Nanobody mutants against a helix-turn-helix protein

The target is a helix-turn-helix domain-containing protein from Pseudomonadota.

Target sequence: MNRNKTKTSINAPDWHRAQIQCALRMKGYSLAQLSREYGLSSGTLANALSKPWLKGELIIAMKIGIPPEKIWPSRYYDDEKPVKRILRKVY

Starting nanobody, numbered sequentially along the chain: AVQLQASGGGFVQPGGSLRLSCAASGFDPTTIYDGWFRQAPGKEREFVSAINRGFGTTYYADSVKGRFTISRDNSKNTVYLQMNSLRAEDTATYYCARSDEYVLGGVFEVSDFAVWGQGTQVTVSS

Co-folded model of the target and the binder:
Amino acid sequence: MNRNKTKTSINAPDWHRAQIQCALRMKGYSLAQLSREYGLSSGTLANALSKPWLKGELIIAMKIGIPPEKIWPSRYYDDEKPVKRILRKVY
Amino acid sequence: AVQLQASGGGFVQPGGSLRLSCAASGFDPTTIYDGWFRQAPGKEREFVSAINRGFGTTYYADSVKGRFTISRDNSKNTVYLQMNSLRAEDTATYYCARSDEYVLGGVFEVSDFAVWGQGTQVTVSS
């Protein structure tokens, strides 16, 4: 199995922030609530909607139930090649 | 720093079972995967199994599928490898490891793992 295999869906546009928020709400969550659950200030998790931030992306994706590369293809692929994403303490 | 302690190795006859444990000291919020690798004498360290902490998805090398089961007890910060139907070819030093890298497609390599435990020896001989 090759982790950089090309699939049709990897060129899909990133989800719009409204789609992400709607999907979370349908699961019973808000970004502010999730921020607090993970020890962050209420506005912090929303930063993942605006810019690449692996920790926030993983939290959101897990709660929605969809792998993060399907929500934000542009953050995980560069010209169809997988981009390495590393979880860091500092943001 | 997080330290990993692998244990549970030993001698076993072919067809036998062992359960490896990997206990972690300290808190590490950056871990995405817990994994197991093994290295036989004269061979390179090879992937055995991994588990995604968030999704709970498990991954296995083809050579161990159906025989080994990875699991995690979050309350004990411990990952396990249940090894059944052991074969002579499973003889190796087994290492637990943690990755802070998101691995697309679940194809794991040694370089994807940043933190390693001391090995525990598993010997399968008649």

All structures here are computed, so every effect on binding is a prediction rather than a measurement.

The first mutant is Tyr102Arg, in the binder's CDR3. Tyr102 lies against target Leu54, Leu58, Pro68, Glu69 and Tyr76, hydrogen-bonds to Glu69, and pairs its backbone with that of target Arg85. In models of the complex, the mutant binds less favorably than the start, which remains the working design. No reliable binding position emerges. Arginine could in principle pair with Glu69, but it probably suits the largely nonpolar surroundings poorly.

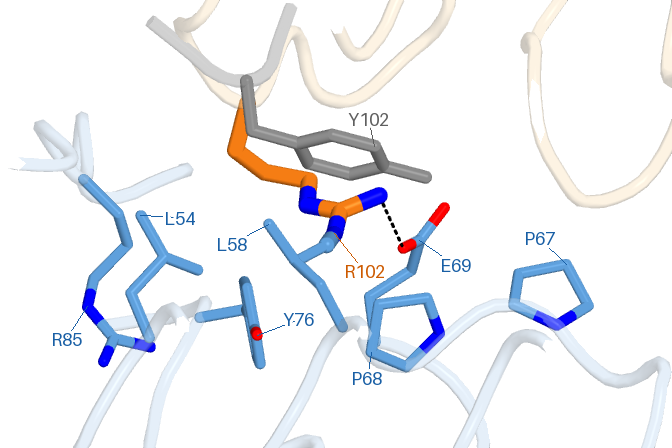
Tyr102Arg, with the old side chain in gray, the new one in orange, and target residues including Leu54, Glu69 and Tyr76 in blue. These views use one predicted model apiece and draw its polar contacts as dashes; some don't hold up in repeat predictions, and the text doesn't count them.

The next mutant combines Phe55Val in CDR2 with Val107Tyr in CDR3. Phe55 rests on target Ala61, Met62 and Ile66, while Val107 touches target Arg3. This binder is predicted to bind more weakly than the working design, and its placement is uncertain. Valine may be too small to cover the hydrophobic patch under Phe55, but the two effects cannot be separated.

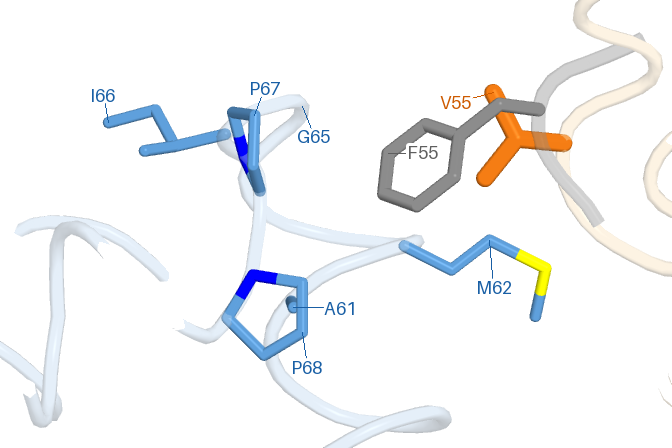
Phe55Val beside target Ala61, Met62 and Ile66.

Tyr102Asp puts a short acid in place of the ring that touches target Leu54, Leu58 and Glu69. The mutation likely disfavors complex formation. The model settles on no clear arrangement. Lost ring packing and a negative charge near Glu69 are both plausible costs.

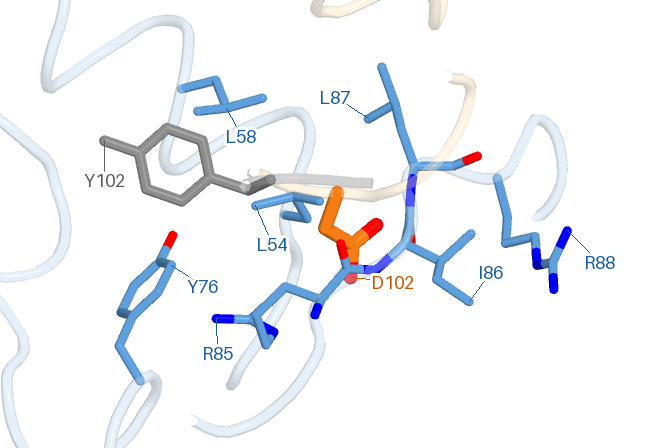
Tyr102Asp, overlaid on the working design's pose, with target Leu54, Leu58, Tyr76 and Arg85.

The binder is altered by Tyr102Thr, which keeps a hydroxyl but removes the ring lying against the target's helices. Its predicted grip on the target loosens. The new contacts cannot be assigned reliably, but threonine is probably too short both to cover the target leucines and to reach Glu69.

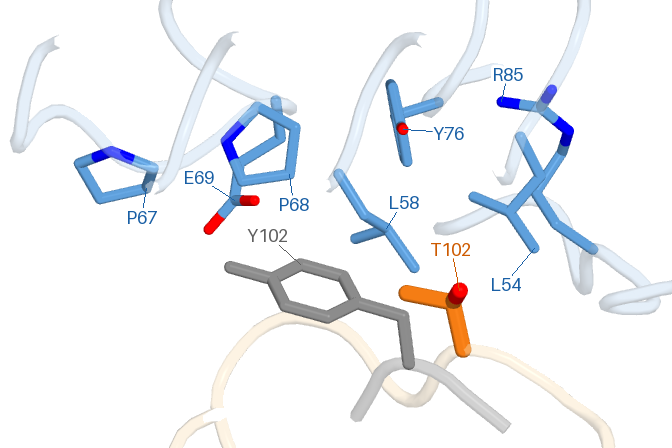
Tyr102Thr among target Leu54, Leu58, Glu69 and Tyr76.

Thr30Ser and Ile32Thr go into CDR1 together. Both original residues touch target Leu87, and Thr30 also meets target Lys89. In the computed complex, this mutant binds less favorably than the working design and has no dependable orientation. Both mutations remove nonpolar surface near Leu87, and either could be responsible.

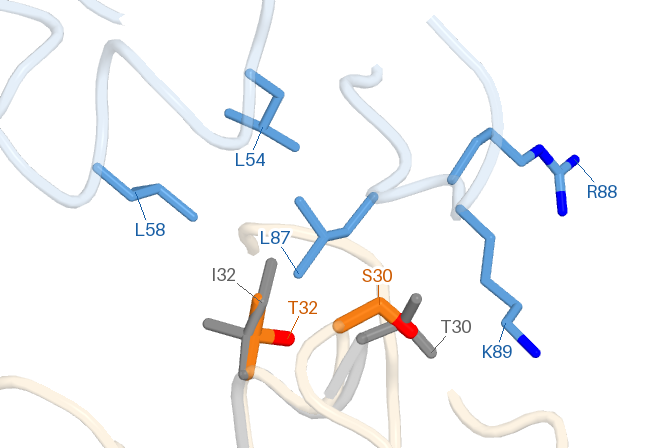
Thr30Ser and Ile32Thr, overlaid on the working design's pose, with target Leu58, Leu87 and Lys89.

Thr30Trp is paired with Leu104Asn in CDR3. Thr30 touches target Leu87 and Lys89, and Leu104 sits against target Glu69, Tyr77 and Pro82. This binder is expected to bind more weakly than the working design. How it docks is unclear. Tryptophan might crowd its site, or asparagine might sacrifice the leucine's nonpolar packing.

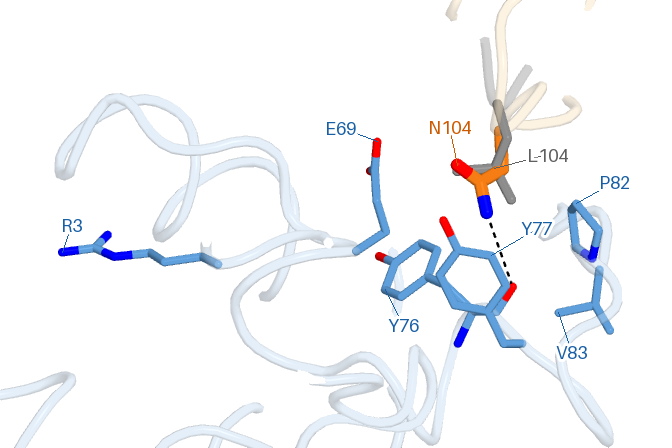
Leu104Asn near target Glu69, Tyr77 and Pro82.

Tyr102Leu offers an aliphatic side chain where tyrosine touches target Leu54, Leu58, Pro68 and Tyr76 and bonds to Glu69. It likely works against complex formation, and no trustworthy geometry results. Hydrophobicity alone seems insufficient here. Arginine, aspartate, threonine and leucine all fall short, which suggests a need for the aromatic ring, its far-reaching hydroxyl, or both.

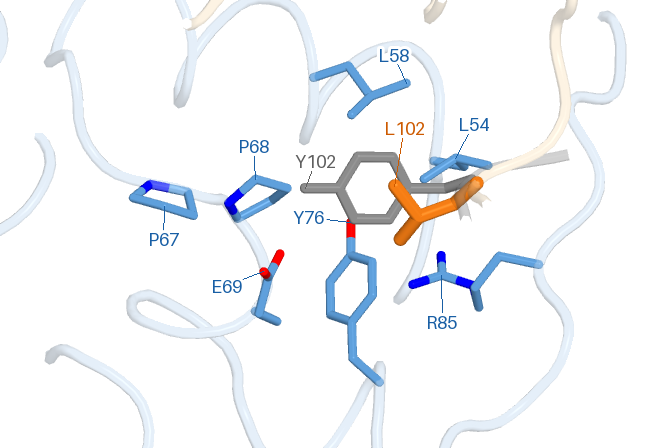
Tyr102Leu among target Leu54, Leu58, Pro68, Glu69 and Tyr76.

Ile32Pro changes a CDR1 residue that leans on target Leu87. The modeled grip stays about as it was, and the working design keeps isoleucine. Proline only grazes target Leu58 and Leu87, but the binder shifts, bringing its Pro29 against target Tyr38 and its Thr30 against target Lys55 and Ile59. These contacts may offset the lost packing.

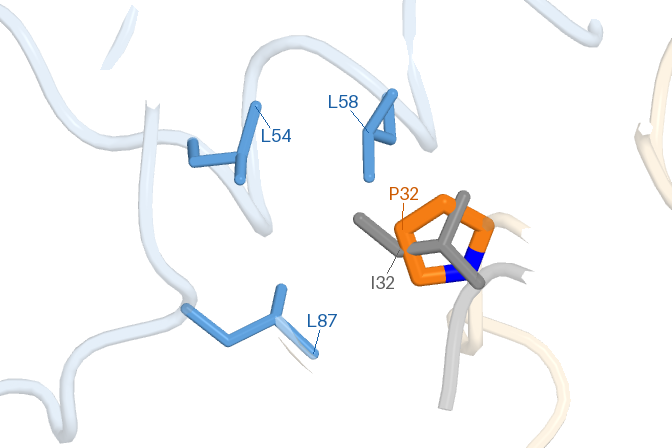
Ile32Pro with target Leu54, Leu58 and Leu87.

Leu104Trp enlarges the side chain resting on target Glu69, Tyr77 and Pro82. In models of the complex, the mutant binds less favorably than the working design, which is still the starting sequence. It cannot be placed with confidence. The indole ring may be too bulky for this site.

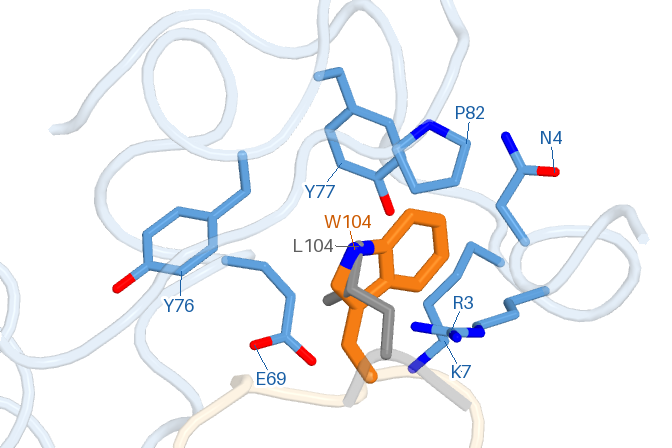
Leu104Trp with target Arg3, Glu69, Tyr77 and Pro82.

Asp100Asn removes a negative charge from CDR3. Asp100 forms a salt bridge with target Arg88 and a backbone-to-backbone hydrogen bond with target Leu87. This binder is predicted to bind far more strongly, and it becomes the working design. The salt bridge is gone, the backbone pairing stays, and Asn100 adds a hydrogen bond to the backbone of Leu87. An amide can donate a hydrogen bond where a carboxylate cannot, and it is easier to withdraw from water, which may outweigh the lost charge pair.

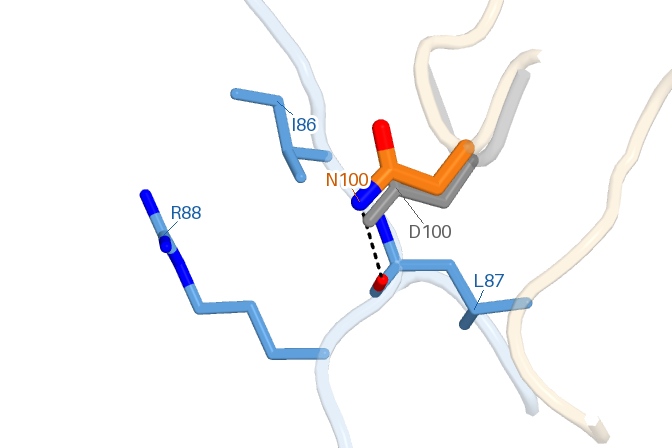
Asp100Asn alongside target Ile86, Leu87 and Arg88.

Thr30Leu in CDR1 and Glu101Ile in CDR3 come together. In the working design, Thr30 touches target Leu87, Arg88 and Lys89, and Glu101 touches target Lys84 and Ile86. The pair likely favors complex formation, and both mutations are carried forward. Each new side chain keeps the same neighbors, while binder Glu109 and Asp112 gain salt bridges to Lys84. More hydrophobic packing on this target loop may help, and removing Glu101 may free Lys84 for the other acids. Neither mutation can be credited alone.

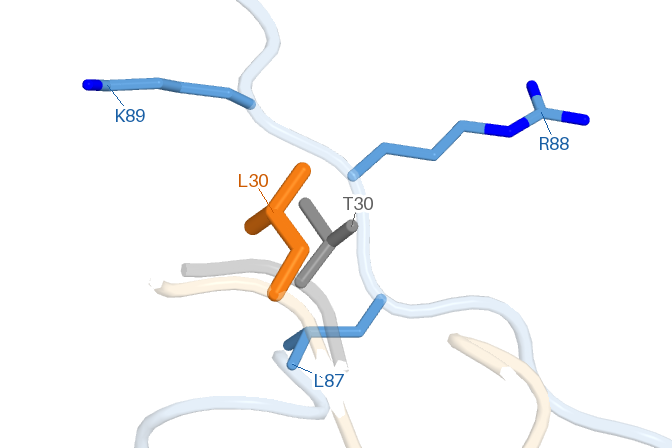
Thr30Leu beside target Leu87, Arg88 and Lys89.

The binder is altered by Ile32Trp, where isoleucine now touches target Leu58 and Leu87. Its predicted grip loosens greatly, so isoleucine stays. Tryptophan reaches the same leucines, but binder Ile101 loses contact with target Ile86. The larger ring may push CDR3 out of its close fit with the target loop.

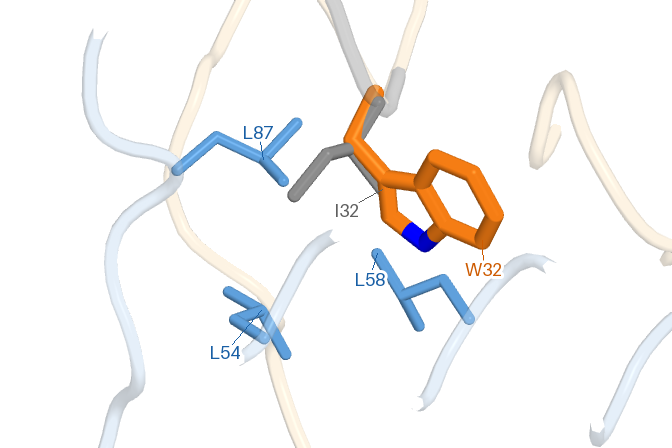
Ile32Trp with target Leu54, Leu58 and Leu87.

Leu104Pro replaces a side chain that now meets target Glu69, Tyr76, Tyr77 and Pro82. In the computed complex, this mutant binds more favorably, and it becomes the working design. Proline trades Tyr77 for target Val83 and keeps the other neighbors, while binder Val103 comes to rest on target Lys84. The compact ring probably restrains CDR3 in a shape that suits the target loop.

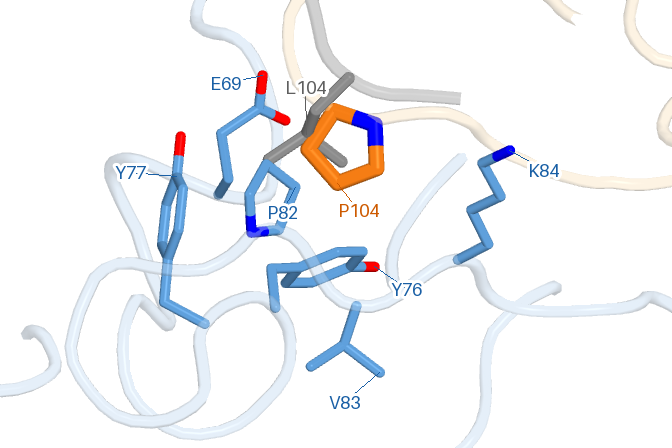
Leu104Pro among target Glu69, Tyr76, Pro82 and Val83.

Pro104Arg puts a long, charged side chain where proline touches target Glu69, Tyr76, Pro82 and Val83. This binder is predicted to bind far more weakly than the working design, and proline is retained. Arginine lies against target Glu69, Tyr77 and Val83 and hydrogen-bonds to Tyr77 and the backbone of Tyr76. However, the Pro82 contact disappears, and binder Val103 leaves target Lys84. The new hydrogen bonds apparently do not repay the loss of proline's fit and rigidity.

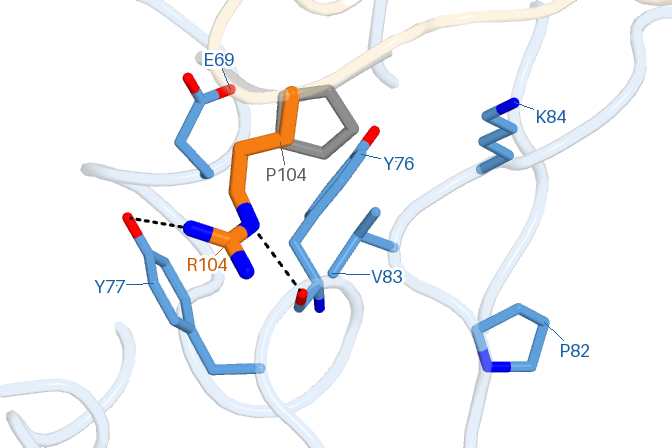
Pro104Arg with target Glu69, Tyr76, Tyr77 and Val83.

Val115Ala trims a CDR3 residue that has no lasting contact with the target. It likely leaves complex formation about unchanged and is not adopted. Alanine makes no consistent contact either, which probably explains the indifference.

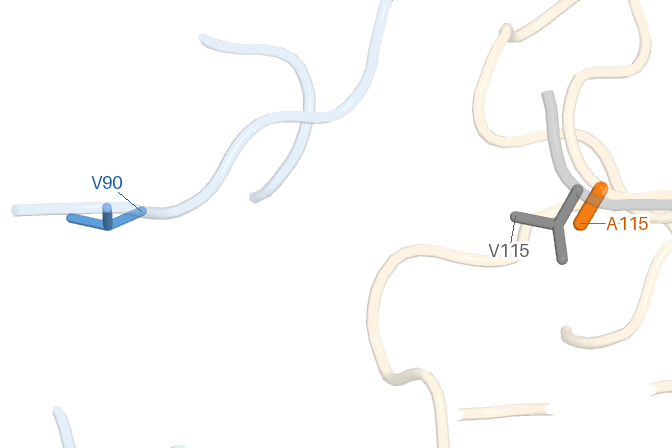
Val115Ala shown with target Val90.

Ala114Asp adds a charge at the neighboring CDR3 position, which also lacks a regular partner on the target. The modeled grip remains much as it was, and the working design keeps alanine. Aspartate finds no stable partner, so this position seems to lie outside the interface.

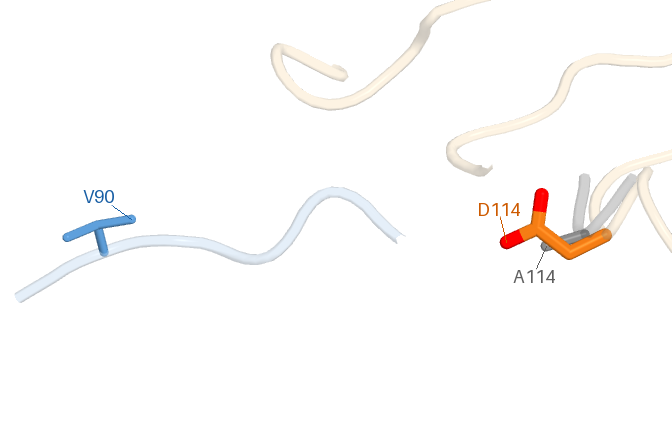
Ala114Asp shown with target Val90.

The best design overall carries Thr30Leu, Asp100Asn, Glu101Ile and Leu104Pro. It is predicted to bind far more strongly than the start, and its interface is modeled with confidence.

Final sequence: AVQLQASGGGFVQPGGSLRLSCAASGFDPLTIYDGWFRQAPGKEREFVSAINRGFGTTYYADSVKGRFTISRDNSKNTVYLQMNSLRAEDTATYYCARSNIYVPGGVFEVSDFAVWGQGTQVTVSS

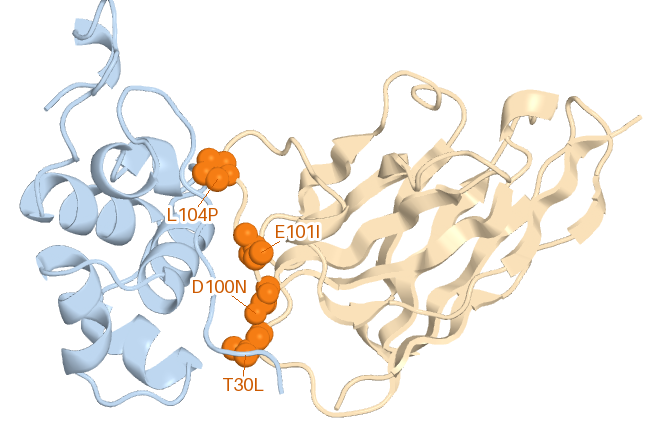
The whole final complex, with the target in pale blue, the binder in pale orange, and side chains that differ from the start as orange spheres.

The predictions favor a binder whose CDR3 follows the target loop from Pro82 to Leu87, with backbone hydrogen bonds from binder positions 100 and 102 to target Leu87 and Arg85. Tyrosine is preferred at 102, where it covers nonpolar helix residues and bonds to target Glu69. A neutral amide is favored over an acid at 100, and compact, rigid proline at 104.

Around that core, the favored binder presents hydrophobic side chains: Ile32 on target Leu58 and Leu87, Phe55 on the patch around target Met62, and Leu30 and Ile101 on the target loop. The evidence for positions 30, 55 and 101 comes only from paired mutations. Binder Glu109 and Asp112 supply acidic partners for target Lys84, while the changes tried at 114 and 115 matter little.

The models argue against replacing binder Tyr102, placing tryptophan at 32 or 104, or placing arginine at 104. They also caution against valuing a salt bridge or hydrogen bond for its own sake, since a close fit along the target loop appears to count for more.